The target is a bacterial sulfotransferase family protein.

Target sequence: MIINHKYQFIYLKTRKTASTSIEIALRKFCDANDIITPIPPDDEIIARDRGAIGPQNYNEGYPPFQNHSNAAFIKEKLGVERWNSSFKFCFERNPFDKAISRYYWDKEKCKQKYEYSKAYYHSKNKEVPEYIPLPEINDYLSSIEEQFLSSWNIYTINNRIAVDFIGRHENLLNDLKTIKDKLGLPNELSLPEAKKGYRLDQRHYSKILNEQTRFRIEKICSREMEMFGYHWTTT

Starting nanobody, numbered sequentially along the chain: DVQLQESGGGLVQAGGSLRLSCAASGSISSFINLGWWRQAPGKEREFVARIWRGGYTILADSVKGRFTISIDSAENTLALQMNRLKPEDTAVYYCFAIGDEEYWGQGTQVTVSS

Computed backbone of the complex, before any changes:
Amino acid sequence: MIINHKYQFIYLKTRKTASTSIEIALRKFCDANDIITPIPPDDEIIARDRGAIGPQNYNEGYPPFQNHSNAAFIKEKLGVERWNSSFKFCFERNPFDKAISRYYWDKEKCKQKYEYSKAYYHSKNKEVPEYIPLPEINDYLSSIEEQFLSSWNIYTINNRIAVDFIGRHENLLNDLKTIKDKLGLPNELSLPEAKKGYRLDQRHYSKILNEQTRFRIEKICSREMEMFGYHWTTT
Amino acid sequence: DVQLQESGGGLVQAGGSLRLSCAASGSISSFINLGWWRQAPGKEREFVARIWRGGYTILADSVKGRFTISIDSAENTLALQMNRLKPEDTAVYYCFAIGDEEYWGQGTQVTVSS
């Protein structure tokens, strides 16, 4: 997440909405006065290679914010007047595509964690544990915590929208241009090269998600779906 | 080196209107954003309205629908149109701008009689 002083904006980082790519692009407009939470090490390399400022997430000698800090926490730490006077924004996404993106991200991170742990066990002359893959997508999504399926609590306070603009992953470039134009940013929000997605199954979500998983997502994300007009479709 | 000068404050009856103006000594288009803050006696300074260089505006909830913020680039001024004024709007109103630094005006008194 980013709190920018010069342009008086706050970027709240939602899950599985290209949030890290957006954050790297926004870092172009940041300086030493801004709060910038760290991103994964590989993404920090991408940001540095683009000449973007690195993470600086400290106030009074300690880091107060997390990557997915919610609006209530940010408002409390910043104070009401700084919160109210800033342009606050985030992004949302079709909850079915978001859930599939989450599964493939976790699947890849599970593999990477195992590969990293092999080096540790070899360095200690210990037998490497057996790899245990994630369950099938529908079994996994039936058990995952709601906070990984819904970002509603990130951009609401007391169930009310607390931000000024919510962009759509499905309209990403146009919504980034809208933000640039609204704030009068001097340059386009240029996204880094698209990270190769981990999603192996490119079928429409209606061919991937079963009825139980659909209904769970619809229940958890009912507020987002109603507000943004997301619906289960077959195409 | 940048100076902001407020004008248009005064005494007004409840339900009336005032227009505040803020003149800048430098080009107003050089600022990233500009706004108005106010301070009532014995209270902390509070946000009223902000306008970004791109034309986006935010108003405090207490003034939405009654106040309008605008920039006149040709006259090099920031304005605050205040309609349907209430006694609670009584305060010193400060012009504010962000560029290379933060700049504040000296303030103008607005008094709304009941």

All structures and effects on binding described here are computed predictions, not measurements.

## Mutant 1

Arg50Asn/Arg53Lys/Glu102Lys alters three residues of the starting binder. Arg50 hydrogen-bonds to target Gln8 and the Ser85 backbone, Arg53 grazes target Leu183 and Gly184, and Glu102 hydrogen-bonds to target His5. Judged against the start, the mutant has greatly diminished predicted binding and is discarded. It cannot be placed reliably on the target. Loss of the Arg50 bonds may contribute, but no substitution is isolated.

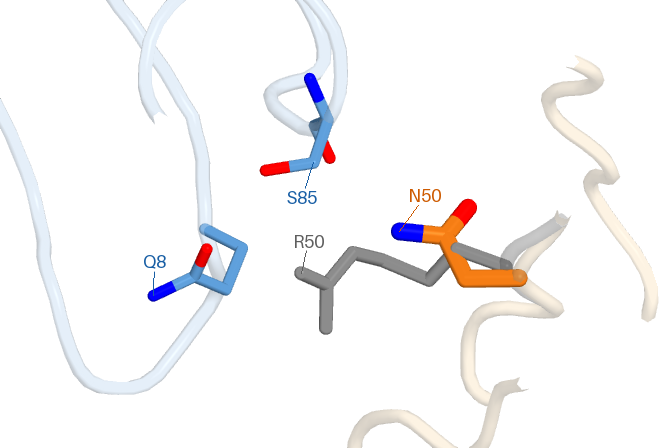
Arg50Asn laid onto the earlier pose near Gln8 and Ser85, with the old side chain gray, the new one orange and target residues blue. Each close-up shows one of several predicted models, with close polar atoms joined by dashes; the discussion ignores those that don't recur across predictions.

## Mutant 2

Asn33Tyr enlarges a CDR1 residue that lightly touches target Lys6, Tyr7 and Gln8. With this substitution, the complex is expected to form far less readily, so the start remains the running best. No dependable binding mode emerges, possibly because the ring has too little room.

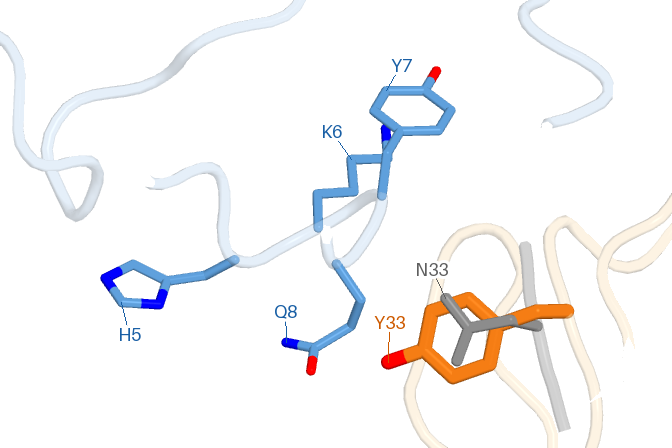
Asn33Tyr beside target His5, Lys6, Tyr7 and Gln8.

## Mutant 3

Ile32Pro replaces a CDR1 residue resting against target Lys6 and Tyr7. Once it is introduced, predicted binding improves greatly, and the mutant becomes the running best. Proline keeps both contacts, while binder Asn33 settles against target Gln8, Ile98 meets target Lys6, and Asp100 forms a salt bridge with that lysine. Proline restricts the backbone and may hold CDR1 in a shape that seats the nearby residues better.

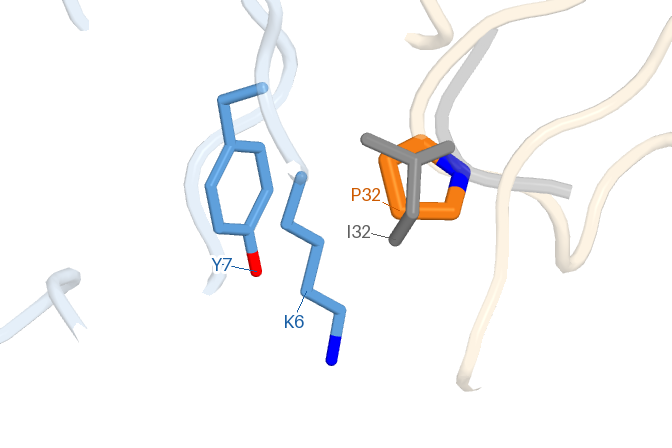
Ile32Pro beside target Lys6 and Tyr7.

## Mutant 4

Arg53Lys changes a CDR2 residue that now hydrogen-bonds to the backbone of target Gly184. Relative to the running best, it strengthens the modelled association and is carried forward. Lysine only brushes target Leu183 and Gly184, but binder Tyr56 regains a backbone hydrogen bond to target Lys182 that the starting design had. The smaller cation may let the loop settle more favorably.

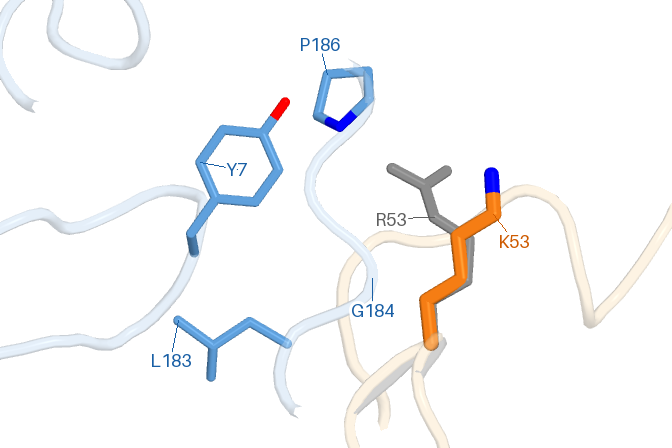
Arg53Lys near target Tyr7, Leu183, Gly184 and Pro186.

## Mutant 5

Arg50Lys replaces the CDR2 arginine that lies against target Gln8 and hydrogen-bonds to it and to the Ser85 backbone. The binder is predicted to bind less tightly, so Arg50 stays. Lysine still bonds to both target residues, but its packing moves from Gln8 to Ser85, and binder Asn33 and Tyr56 lose their bonds to the backbones of target Lys6 and Lys182. Charge alone apparently cannot replace arginine's flat guanidinium group.

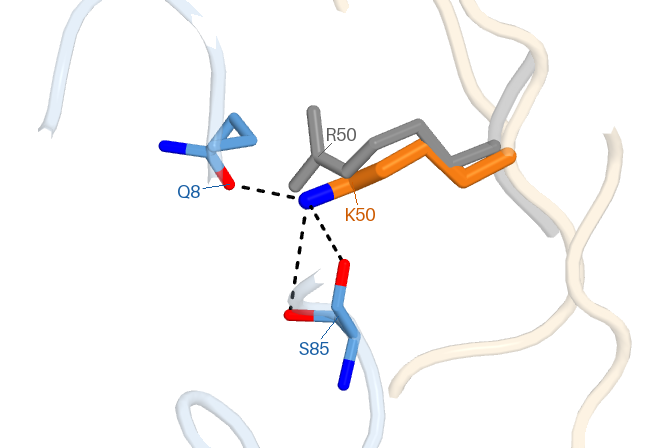
Arg50Lys beside target Gln8 and Ser85.

## Mutant 6

Asn33Phe replaces a residue that hydrogen-bonds to the target's Lys6 backbone and rests against its Gln8. Judged against the running best, it confers sharply diminished predicted binding and is dropped. The complex has no trustworthy geometry. As with tyrosine, an aromatic ring seems too bulky here.

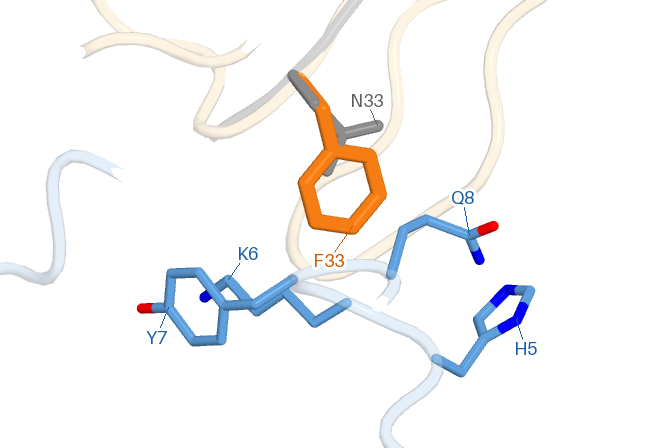
Asn33Phe laid onto the earlier pose near target His5, Lys6, Tyr7 and Gln8.

## Mutant 7

Gly54Tyr adds a side chain where CDR2 skims target Asp181 through Gly184. The complex is expected to form less readily, and Gly54 is retained. Tyrosine lies against target Gly184, but binder Trp52 loses its contact with target Ser86, and Tyr56 its backbone bond to target Lys182. The added bulk probably displaces the loop.

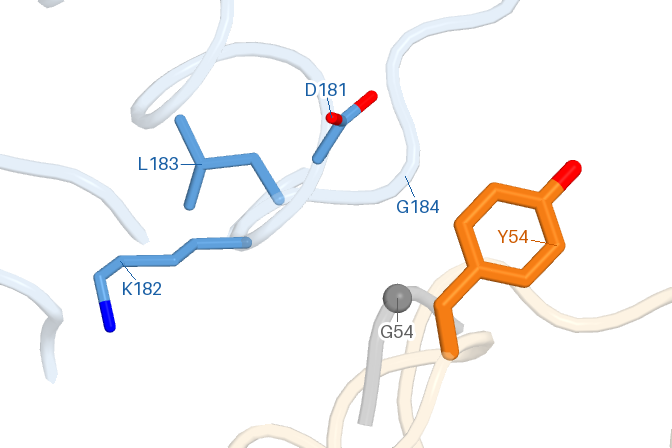
Gly54Tyr beside target Asp181, Lys182, Leu183 and Gly184.

## Mutant 8

Arg50Met puts a nonpolar side chain in place of the arginine bonded to target Gln8 and Ser85. When it is introduced, computed binding weakens greatly, and the running best stands. No reliable arrangement is found. Methionine cannot donate the hydrogen bonds that arginine and lysine supply, which may explain the larger penalty than with lysine.

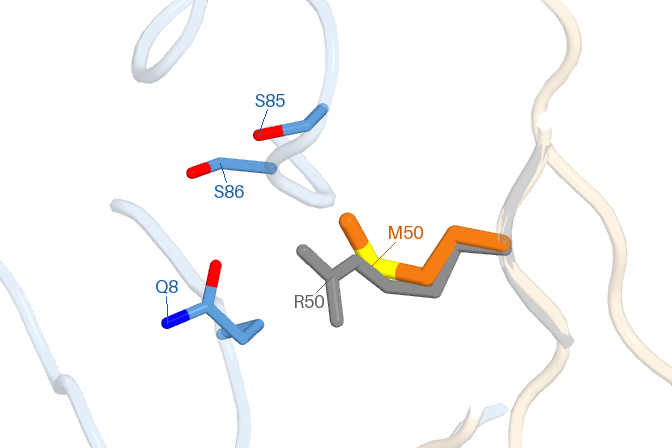
Arg50Met laid onto the earlier pose near target Gln8, Ser85 and Ser86.

## Mutant 9

Tyr56His/Asp100Thr/Glu102Pro spans CDR2 and CDR3. Tyr56 lies against target Phe87 and Lys182, Asp100 pairs with target Lys6, and Glu102 bonds to target His5. Relative to the running best, the mutant greatly weakens the predicted association and is set aside. Its placement is uncertain. Three contact points change at once, so the loss cannot be assigned to any one.

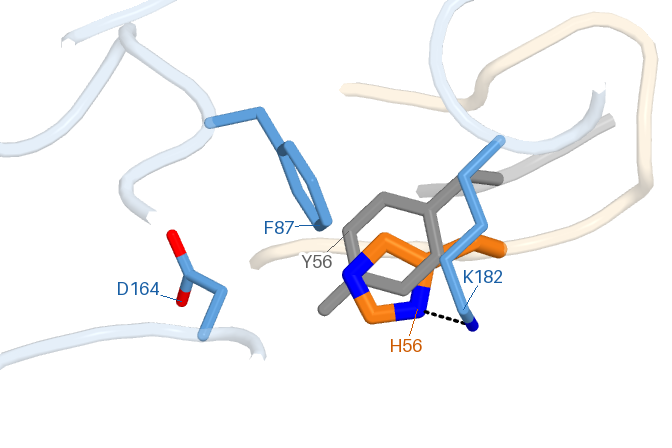
Tyr56His near target Phe87, Asp164 and Lys182.

## Mutant 10

Lys53Met removes the charge from a residue in light contact with target Leu183 and Gly184. It is predicted to leave the binder binding far less tightly, so Lys53 stays. Methionine grazes only Leu183, and the backbone bond between binder Tyr56 and target Lys182 disappears. A positive charge may help here, although these small contact changes do not explain so large a loss.

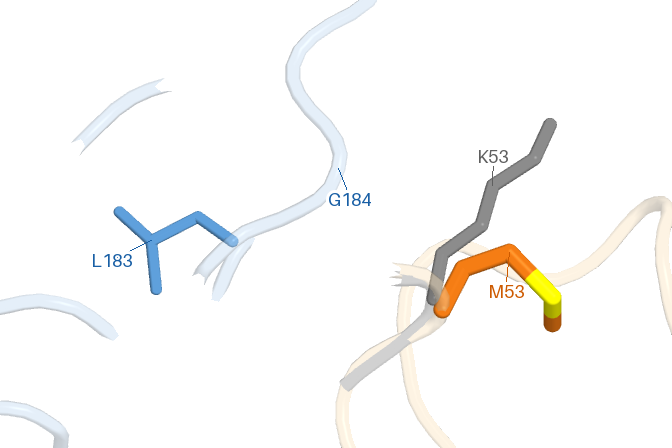
Lys53Met beside target Leu183 and Gly184.

## Mutant 11

Pro32Tyr/Gly54Gln/Gly99Asp alters all three loops. Pro32 rests on target Lys6 and Tyr7, Gly54 skims target Asp181 through Gly184, and Gly99 grazes target Lys6. Judged against the running best, the combination confers much poorer modelled binding and is discarded. Tyr32 keeps proline's partners, Gln54 meets target Asp181 and Asp99 hardly engages target Lys6, but the binder shifts. Its Asn33, Trp52 and Tyr56 lose interactions with target Gln8, Ser86 and Lys182, respectively. Altered loop shapes are a plausible cause.

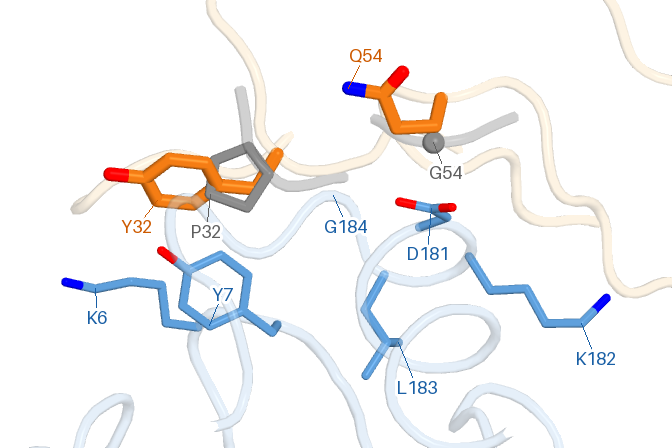
Pro32Tyr and Gly54Gln with target Lys6, Tyr7 and Asp181 through Gly184.

## Mutant 12

Thr57Lys/Ile58Leu/Gly99Leu alters CDR2 and CDR3. Thr57 has no lasting target contact, Ile58 brushes target Asn84, Ser86, Phe87 and Asp164, and Gly99 grazes target Lys6. The complex is expected to form more readily, and all three substitutions are carried forward. Leu58 sits against target Ser86, Lys57 finds no stable partner, and Leu99 only grazes target Lys6, which loses its salt bridge to binder Asp100. A better fit at position 58 could account for the gain, but it is not tested alone.

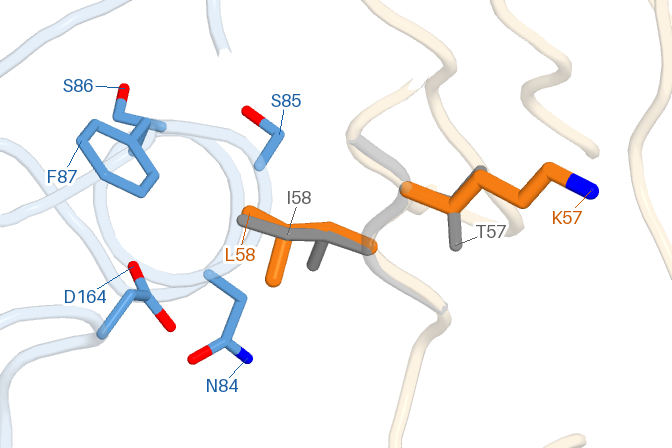
Ile58Leu and Thr57Lys with target Asn84 through Phe87 and Asp164.

## Mutant 13

Tyr56Glu replaces the ring lying against target Phe87 and Lys182 with an acidic group. With it, predicted binding weakens greatly, so Tyr56 is retained. Glutamate keeps both contacts and the backbone bond, and even adds a salt bridge to Lys182. However, binder Ile98 loses its contact with target Lys6, and Glu102 its hydrogen bond to target His5. The ion pair probably cannot compensate for losing an aromatic surface beside Phe87.

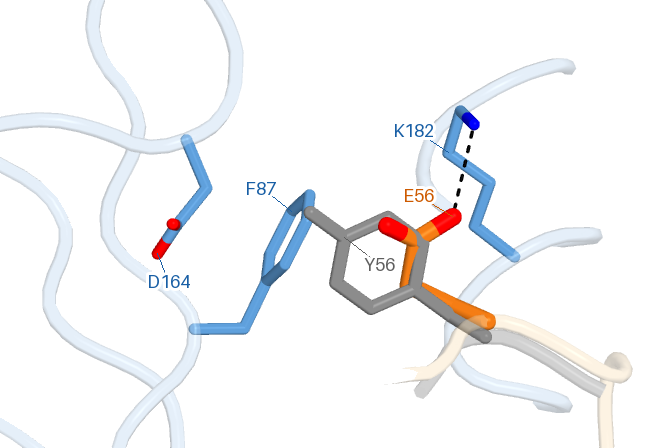
Tyr56Glu near target Phe87, Asp164 and Lys182.

## Mutant 14

Pro32Ser/Asn33Tyr/Tyr56Lys changes the CDR1 pair that contacts target Lys6 through Gln8, and the tyrosine against target Phe87 and Lys182. Relative to the running best, it severely weakens the computed association and is dropped. No credible placement results. Asn33Tyr is unfavorable alone in the starting design and may contribute again.

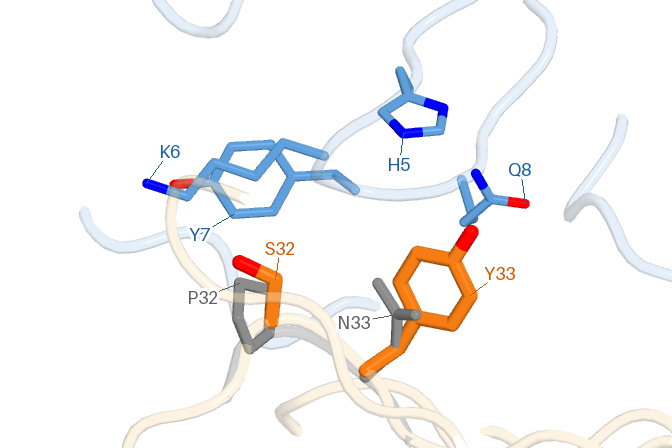
Asn33Tyr and Pro32Ser laid onto the earlier pose near target His5 through Gln8.

## Mutant 15

Arg50Ser/Trp52Met/Tyr56Val shrinks three CDR2 residues. Trp52 bonds to the target's Tyr7 backbone and contacts its Gln8, Ser86, Phe87 and Leu183. Arg50 engages target Gln8 and Ser85, and Tyr56 target Phe87 and Lys182. The mutant is predicted to bind far less tightly and is not kept. Its contacts cannot be assigned with confidence, but the smaller side chains probably sacrifice both packing and hydrogen bonds.

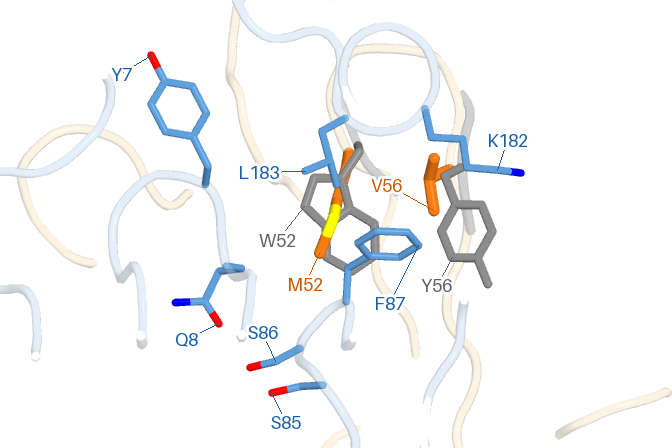
Trp52Met and Tyr56Val laid onto the earlier pose near target Tyr7, Gln8, Ser86, Phe87, Lys182 and Leu183.

## Overall best design

Mutant 12 is the overall best. It carries Ile32Pro/Arg53Lys/Thr57Lys/Ile58Leu/Gly99Leu and is predicted to bind far better than the start, through a confidently modelled interface.

Final sequence: DVQLQESGGGLVQAGGSLRLSCAASGSISSFPNLGWWRQAPGKEREFVARIWKGGYKLLADSVKGRFTISIDSAENTLALQMNRLKPEDTAVYYCFAILDEEYWGQGTQVTVSS

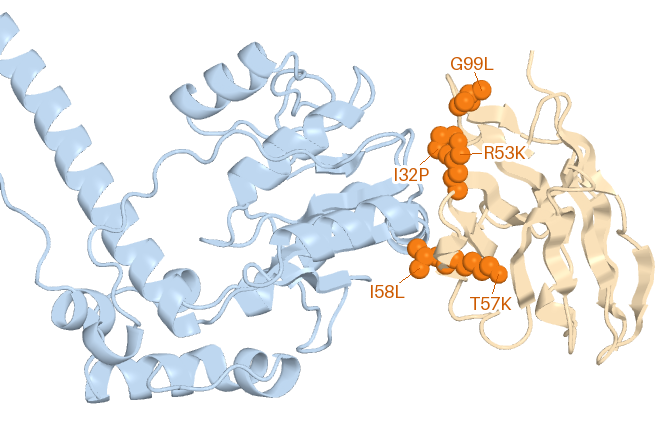
The final complex, with the target pale blue, the binder pale orange and side chains that differ from the start as orange spheres.

## What the predictions favor

The predictions favor a CDR2 core with Arg50 hydrogen-bonding to target Gln8 and Ser85, Trp52 spanning target Tyr7, Gln8, Ser86, Phe87 and Leu183, and an aromatic Tyr56 against target Phe87 and Lys182. The case for Trp52 rests on its contacts, since it is never changed alone. Nearby, lysine is preferred to arginine or methionine at binder position 53, and glycine to tyrosine at 54. In CDR1, the predictions favor a rigid proline at 32 and a small, polar asparagine at 33, facing target Lys6 through Gln8.

Binder Ile98 and Glu102 add nonpolar contact and a hydrogen bond around target His5, while the aromatic framework residues Trp37 and Phe47 cover target Glu81, Asn84 and Ser85. None of these is tested individually, and binder Lys57, Leu58 and Leu99 are supported only as a set.

The predictions disfavor rings at binder positions 33 and 54, replacement of Arg50 even by lysine, and glutamate at 56. Salt bridges alone are a poor guide, since one mutant gains one and fares far worse while the best design gives one up. The favored changes leave the CDR2 core intact and adjust the residues around it.